# Substitutions in a minibinder modelled against YnfI

The starting design was a 69-residue minibinder directed at YnfI from Laribacter.

Target sequence, possibly a single domain: MPQTRLESVAPAFRILGALFYQPPAALRDTGLTGFLASPDFPAGWPAGSPEQLEQLRAGFATVQAPEHDAGLAREHQWLFVGPAALPAPPWGSVYLDEESVLFGDSTRALQAFAGRHGIALETGQREPLDHFGLVCWLVAHAAEAGDEAAVHELLCEHLLPWSGRFLSLFEEASAGTPFYQAAAGLARLTLDALQTGWPVSVAARRLYR

Starting binder: MKKVRLGFGPDEEVWELWVFFLIAVARGDDESADFFFEELRRIAEENPSYRGVLDFVSRVRERHKRRRR

Modelled complex:
């Protein structure tokens, strides 16, 4: 219900990026697993109703105690790492480009976007830039810079055209993993609120997965 | 050309304080949470681009304080 403002985007997208890009040990080390499970989490989040956020909090709370670390790491491996084919590959080109390839045309378009906006990424990073978590962090960066046009382009061209399909597959795949179901729900809730409170013209794209 | 560090964690002063604030809240360490909140507030007063972070931590802190009464 609150109008989504540019400055509210950054902290939410930093957390979303961590949830999808960092392994569970890193999430615990940064305090995120504890915070997301806490009764204080629903008050901080800039979108969603208290009822929606409490449901997500309960999911995050399922792995609060350290005895759950090994199970969460195994679920992370299955959802994000492999070696089996991932049930919901977290790269935009899998959904946007023919043959569902990595480093497809949509990946290159995002790389060109970064170049046009003067964004030079650190060397040595081998992950395709269109990883859901990395795009979230690009959105956070653009929002922190106050670059509204960059945020709109990221959302309209590089995230929202495929994020709904990705999150649906991911949520289905994580049915036995309340933590990652909650992560998907939080991402969906946040992206939906942005579209309502900050009208964007999402690029129409055929999806190949 | 601007170098961009994508991430979450203690790479910049404001994000370091934010992480430490979240850890303090998760541990129930009210004194540390208040300390990191005040440092974040000081920074955000000088840098409008961090108002979203301040709003976030302000809401969390207010809820946390009410729960600890």
């Amino acid at each position: 219900m609150p109008q989504t403002r540019l400055e509210s985007v950054a902290p939410a997208f930093r957390i979303l990026g961590a949830l999808f890009y960092q392994p569970p040990a890193a999430l615990r080390d940064t305090g995120l697993t504890g915070f997301l499970a806490s009764p204080d989490f629903p008050a901080g989040w800039p979108a969603g109703s208290p009822e929606q956020l409490e449901q997500l909090r309960a999911g995050f709370a399922t792995v609060q105690a350290p005895e759950h670390d090994a199970g969460l790491a195994r679920e992370h491996q299955w959802l994000f790492v492999g070696p089996a084919a991932l049930p919901a590959p977290p790269w935009g080109s899998v959904y946007l480009d023919e043959e569902s390839v990595l480093f497809g045309d949509s990946t290159r378009a995002l790389q060109a976007f970064a170049g046009r906006h003067g964004i030079a990424l650190e060397t040595g990073q081998r992950e395709p830039l269109d990883h859901f978590g990395l795009v979230c962090w690009l959105v956070a960066h653009a929002a922190e810079a106050g670059d509204e046009a960059a945020v709109h382009e990221l959302l309209c061209e590089h995230l929202l055209p495929w994020s709904g399909r990705f999150l649906s597959l991911f949520e289905e795949a994580s049915a036995g993993t309340p933590f990652y179901q909650a992560a998907a729900g939080l991402a969906r809730l946040t992206l939906d609120a942005l579209q309502t409170g900050w009208p964007v013209s999402v690029a129409a794209r055929r999806l190949y997965r | 050309m601007k170098k961009v560090r994508l991430g979450f964690g203690p790479d910049e002063e404001v994000w370091e304080l934010w992480v430490f604030f979240l850890i303090a809240v998760a541990r129930g360490d009210d004194e540390s949470a208040d300390f990191f909140f005040e440092e974040l507030r000081r920074i955000a007063e000088e840098n409008p681009s961090y108002r979203g972070v301040l709003d976030f931590v302000s809401r969390v802190r207010e809820r946390h304080k009410r729960r600890r009464r």

The binder's N-terminal loop paired backbone to backbone with target G118 and A120, while binder V4, L6 and F8 covered a largely hydrophobic surface around target W137. Helices 1 and 3 lay across target P11, I15, T30 and F35 and reached the acidic D40. All structures and effects described here came from computation, not experiment. Each mutant was made from, and compared with, the best design so far, termed the template.

## 1. K2Y and F56Y

Where K2Y and F56Y were made, predicted affinity fell steeply, and no reliable complex emerged. Binder K2 had paired with the target through its backbone, whereas F56 had nestled among target P11, I15, F35, G44 and W45. A hydroxyl may have been hard to accommodate in that nonpolar pocket, although neither substitution was tested alone.

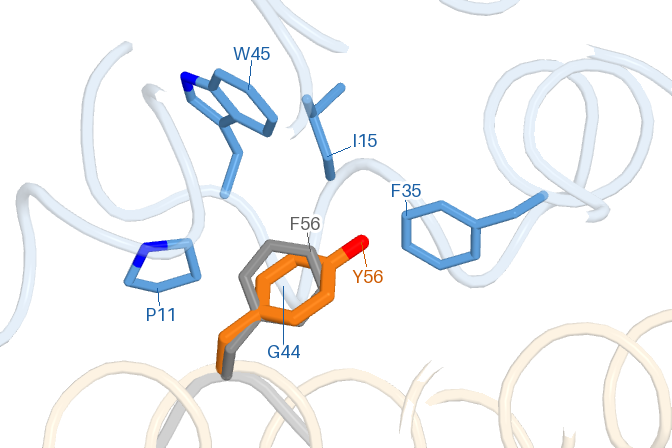
F56Y overlaid on the template's pose near target P11, I15, F35 and W45, with the old side chain gray, the new one orange and target residues blue. These views use one predicted model apiece and draw its polar contacts as dashes; the text goes by what most predictions agree on, which may be fewer bonds.

## 2. K3Y and G7F

When K3Y and G7F were engineered in, the binder became a much looser predicted partner. Binder Y3 reached target E122, and F7 met target Q22 but lacked the glycine's backbone hydrogen bond to target R14. Neighbouring F8 lost its packing against target R14 and A18, suggesting that a ring at position 7 distorted the loop.

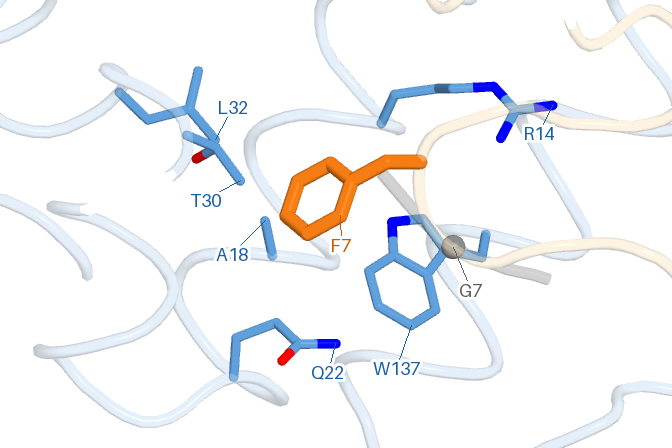
G7F with target R14, A18, Q22 and W137.

## 3. F8R and V25F

With F8R and V25F, computed affinity was greatly lowered relative to the template, and the binder could not be placed reliably. Arginine put a charge where binder F8 had touched target R14, A18, T30, L32 and W137, plausibly repelling R14. Phenylalanine may also have crowded the spot V25 had occupied beside target D40.

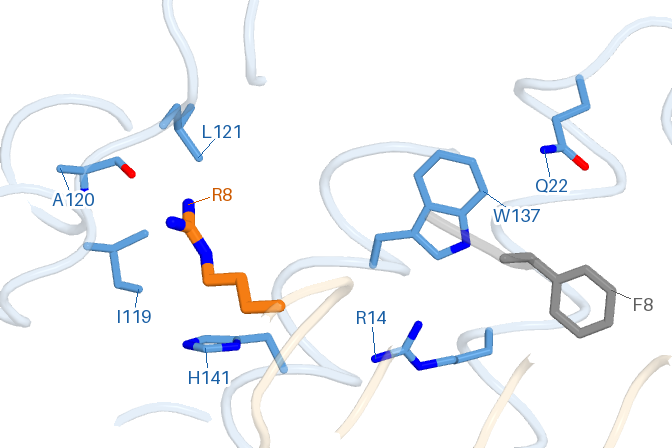
F8R overlaid on the template's pose near target R14, Q22 and W137.

## 4. R5E and R59Q

The mutant carrying R5E and R59Q was predicted to underperform the template by far, with no dependable binding mode. Binder R5 had formed a salt bridge with target E122, which glutamate would be expected to repel. Binder R59 had hydrogen-bonded to the backbone of target A43 and G44, perhaps beyond glutamine's reach.

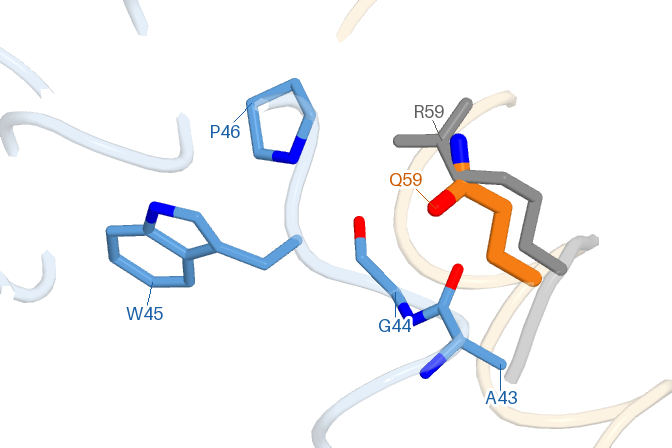
R59Q overlaid on the template's pose near target A43, G44 and W45.

## 5. V4N and F8H

Together, V4N and F8H severely hurt predicted binding and left the complex uncertain. Binder V4 had rested on target I119 and H141, and F8 on a patch including target L32 and W137. Both replacements were more polar, so burying them probably cost more than it returned.

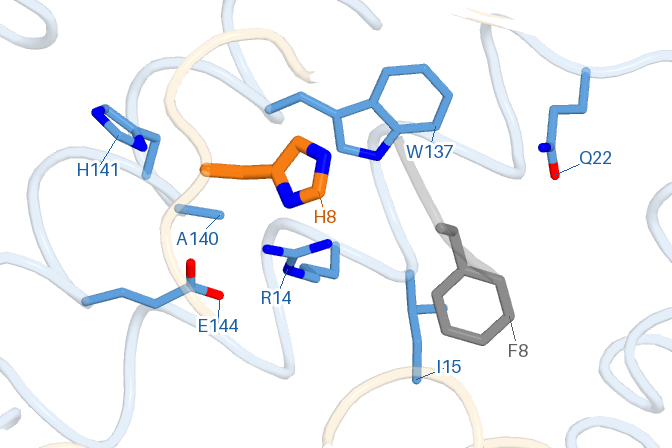
F8H overlaid on the template's pose near target R14, I15 and W137.

## 6. R63T and H64F

With R63T and H64F installed, the design proved a superior binder in the model and became the template. Binder T63 packed against target D40 and A43 as arginine had, and F64 touched D40 without histidine's hydrogen bond. Binder F8 gained a backbone hydrogen bond to target R14. The local contacts did not explain the improvement.

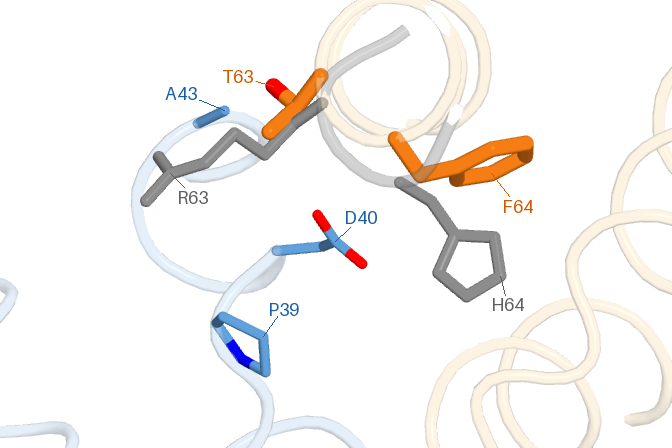
R63T and H64F with target P39, D40 and A43.

## 7. W18R and V25A

Where W18R and V25A were introduced, modelled affinity dropped sharply, and no trustworthy arrangement was found. Binder W18 had spread over target P11, R14 and I15, so arginine replaced a broad ring with a positive charge beside another. Alanine shortened a side chain that had touched target F35 and D40. Either could have contributed.

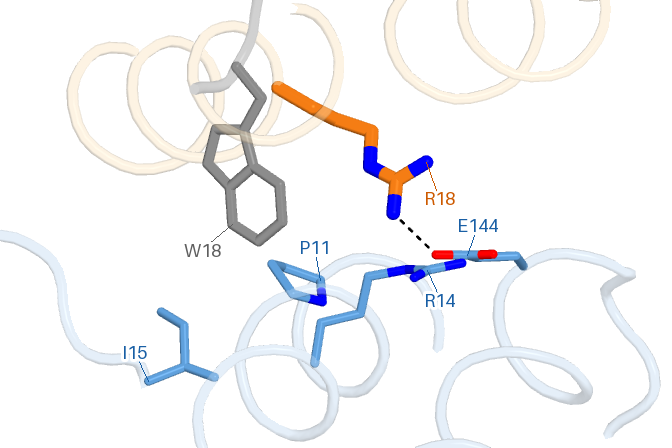
W18R with target P11, R14, I15 and E144.

## 8. K2Q and V25A

Engineering in K2Q and V25A gave the target a far looser predicted partner. Binder Q2 made a backbone hydrogen bond with target G118, which K2 had only grazed in this template. However, A25 lost target F35 and scarcely reached D40, and binder F8 lost its hydrogen bond to target R14. Reduced packing seemed the likelier cause, and a new salt bridge from binder R51 to target E7 did not compensate.

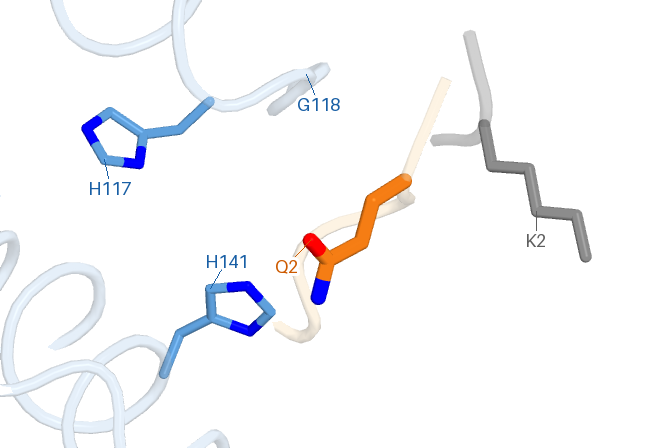
K2Q with target H117, G118 and H141.

## 9. R5F and F8L

With R5F and F8L, predicted affinity was raised relative to the template, and both substitutions were carried forward. Position 5 exchanged its salt bridge with target E122 for a backbone hydrogen bond to target R14. Binder L8 retained target R14, I15 and L32 but gave up A18, T30 and the hydrogen bond F8 had made to R14.

Binder M1, K2 and V4 gained contacts along target I119, A120 and L121, while binder W15 left target R14 and E144. A smaller, still hydrophobic residue at position 8 may have let the loop settle more closely, but neither substitution could be credited alone.

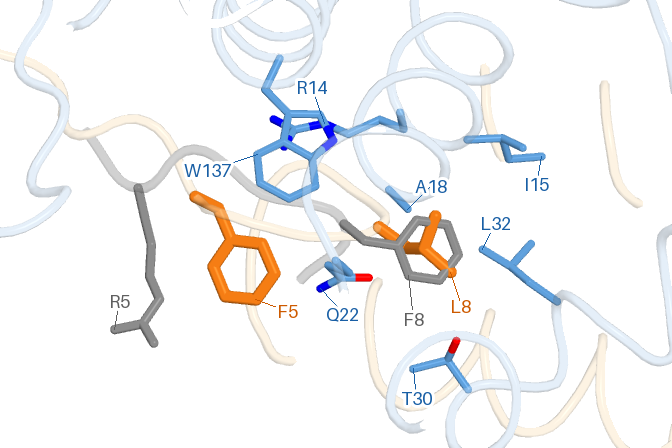
R5F and F8L with target R14, I15, L32 and W137.

## 10. I23K and G52A

The I23K and G52A mutant underperformed the template in the prediction. Binder K23 kept isoleucine's contact with target T30 and added a hydrogen bond to the backbone of target D29, while A52 pressed on target E7 and P11, which glycine had only brushed. However, binder L22 lost target G31 and L32, and V25 lost target F35, suggesting that helix 1 sat less snugly.

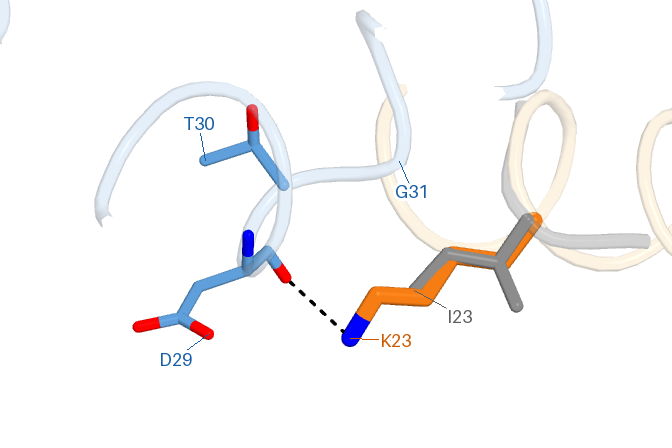
I23K with target D29, T30 and G31.

## 11. F5K and I23K

Combining F5K with I23K hurt predicted binding. Binder K5 preserved the backbone hydrogen bond to target R14, and K23 again bonded to target D29. Binder V4 traded target W137 for I119, and binder R51 lost its salt bridge with target E7. Two setbacks involving I23K cast suspicion on it without isolating its effect.

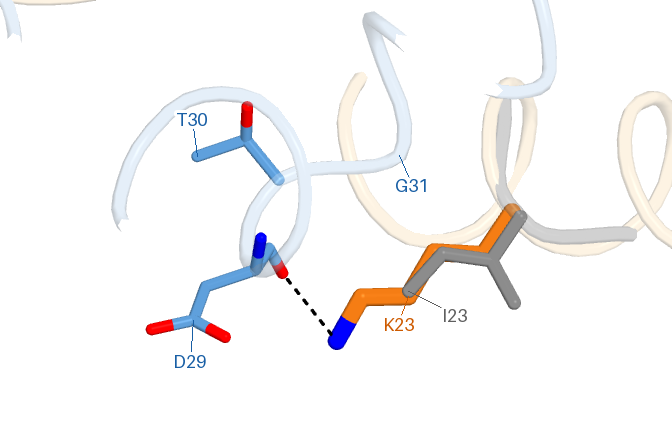
I23K with target D29, T30 and G31.

## 12. R51E and R67W

With R51E and R67W installed, the design was predicted to be a greatly inferior binder and had no well-defined position on the target. Binder R51 and R67 had formed salt bridges with target E7 and D40, respectively. Neither replacement could do so, and E51 probably repelled E7.

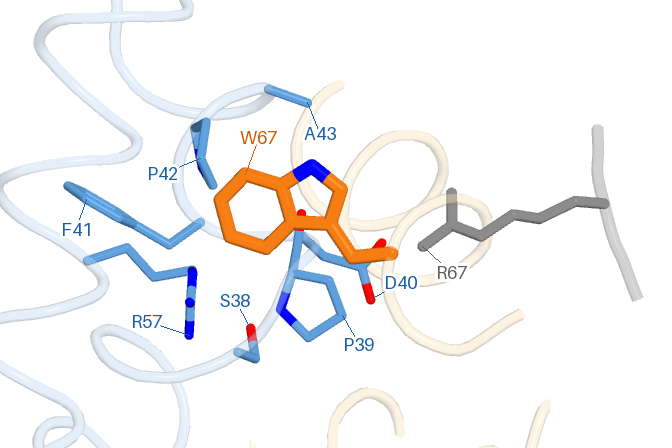
R67W overlaid on the template's pose near target P39, D40 and A43.

## 13. L6F and R67H

Where L6F and R67H were made, computed affinity declined steeply. Binder F6 kept target T123 and W137 and gained L134 and L138, but lost L121. Binder M1 and V4 also lost contacts along target I119 to L121, as though the larger ring had levered the loop away. Binder H67 touched target P39 and hydrogen-bonded to D40 in place of the salt bridge.

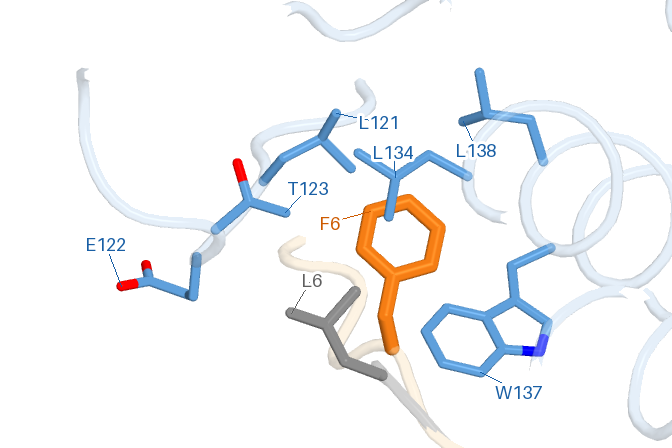
L6F with target L121, T123, L134, W137 and L138.

## 14. V25N and R59I

Once V25N and R59I were engineered in, the binder was a much looser partner in the model. Binder N25 hydrogen-bonded to target D40 but gave up valine's packing on F35 and D40. Binder I59 hardly reached target G44 and could not reproduce arginine's hydrogen bond to its backbone. The new polar contact apparently did not repay these losses.

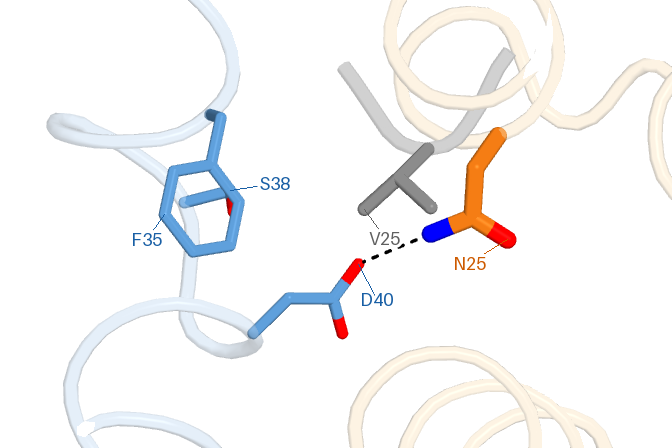
V25N with target F35, S38 and D40.

## 15. K3M and L8V

With K3M and L8V, predicted affinity was lowered far below the template's, and the binder shifted on the target. Binder M3 lay against target W137, whereas lysine had formed a salt bridge with target E122. Binder V8 made no consistent contact, perhaps being too short for leucine's site on target R14, I15 and L32. Binder M1 also left target G118 to A120.

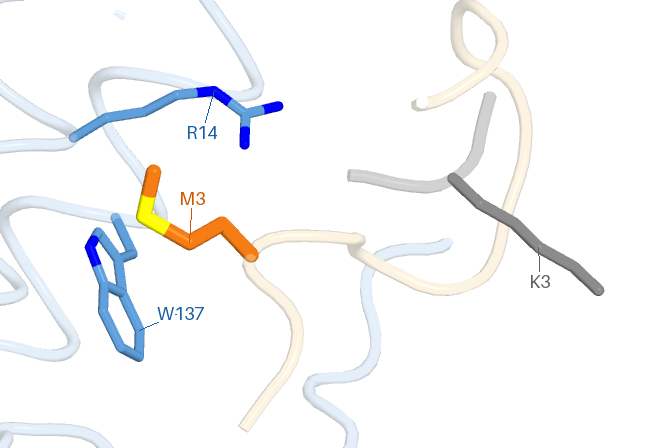
K3M near target R14 and W137, with the template overlaid on the mutant's pose.

## The best design and the target's preferences

Mutant 9 was the best design overall, carrying R5F, F8L, R63T and H64F. Its interface was modelled with confidence, and its predicted binding was far better than that of the starting design.

Final binder: MKKVFLGLGPDEEVWELWVFFLIAVARGDDESADFFFEELRRIAEENPSYRGVLDFVSRVRETFKRRRR

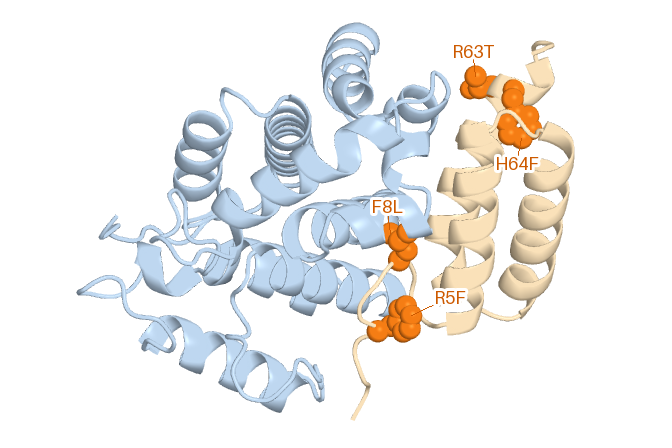
The final complex, with the target pale blue, the binder pale orange and side chains differing from the start as orange spheres.

Because substitutions came in pairs, preferences at single positions remained inferences. The predictions favored a binder loop paired with the backbone of target G118 and A120 and hydrogen-bonded to target R14. That loop did best with compact hydrophobic V4 and L6 against target L121 and W137, glycine at position 7, and leucine at position 8, alongside F5.

On the binder's helices, the predictions favored aromatic W18 and F56 over target P11 and I15, and aliphatic L22, I23 and V25 along target T30 to F35. Around this core, they favored binder K3, R51 and R67 opposite target E122, E7 and D40, and R59 reaching the backbone of target G44, while positions 63 and 64 needed no charge. They disfavored polar groups at hydrophobic contacts, rings at binder positions 6 and 7, shorter side chains than L8 and V25, and acidic residues facing target glutamates.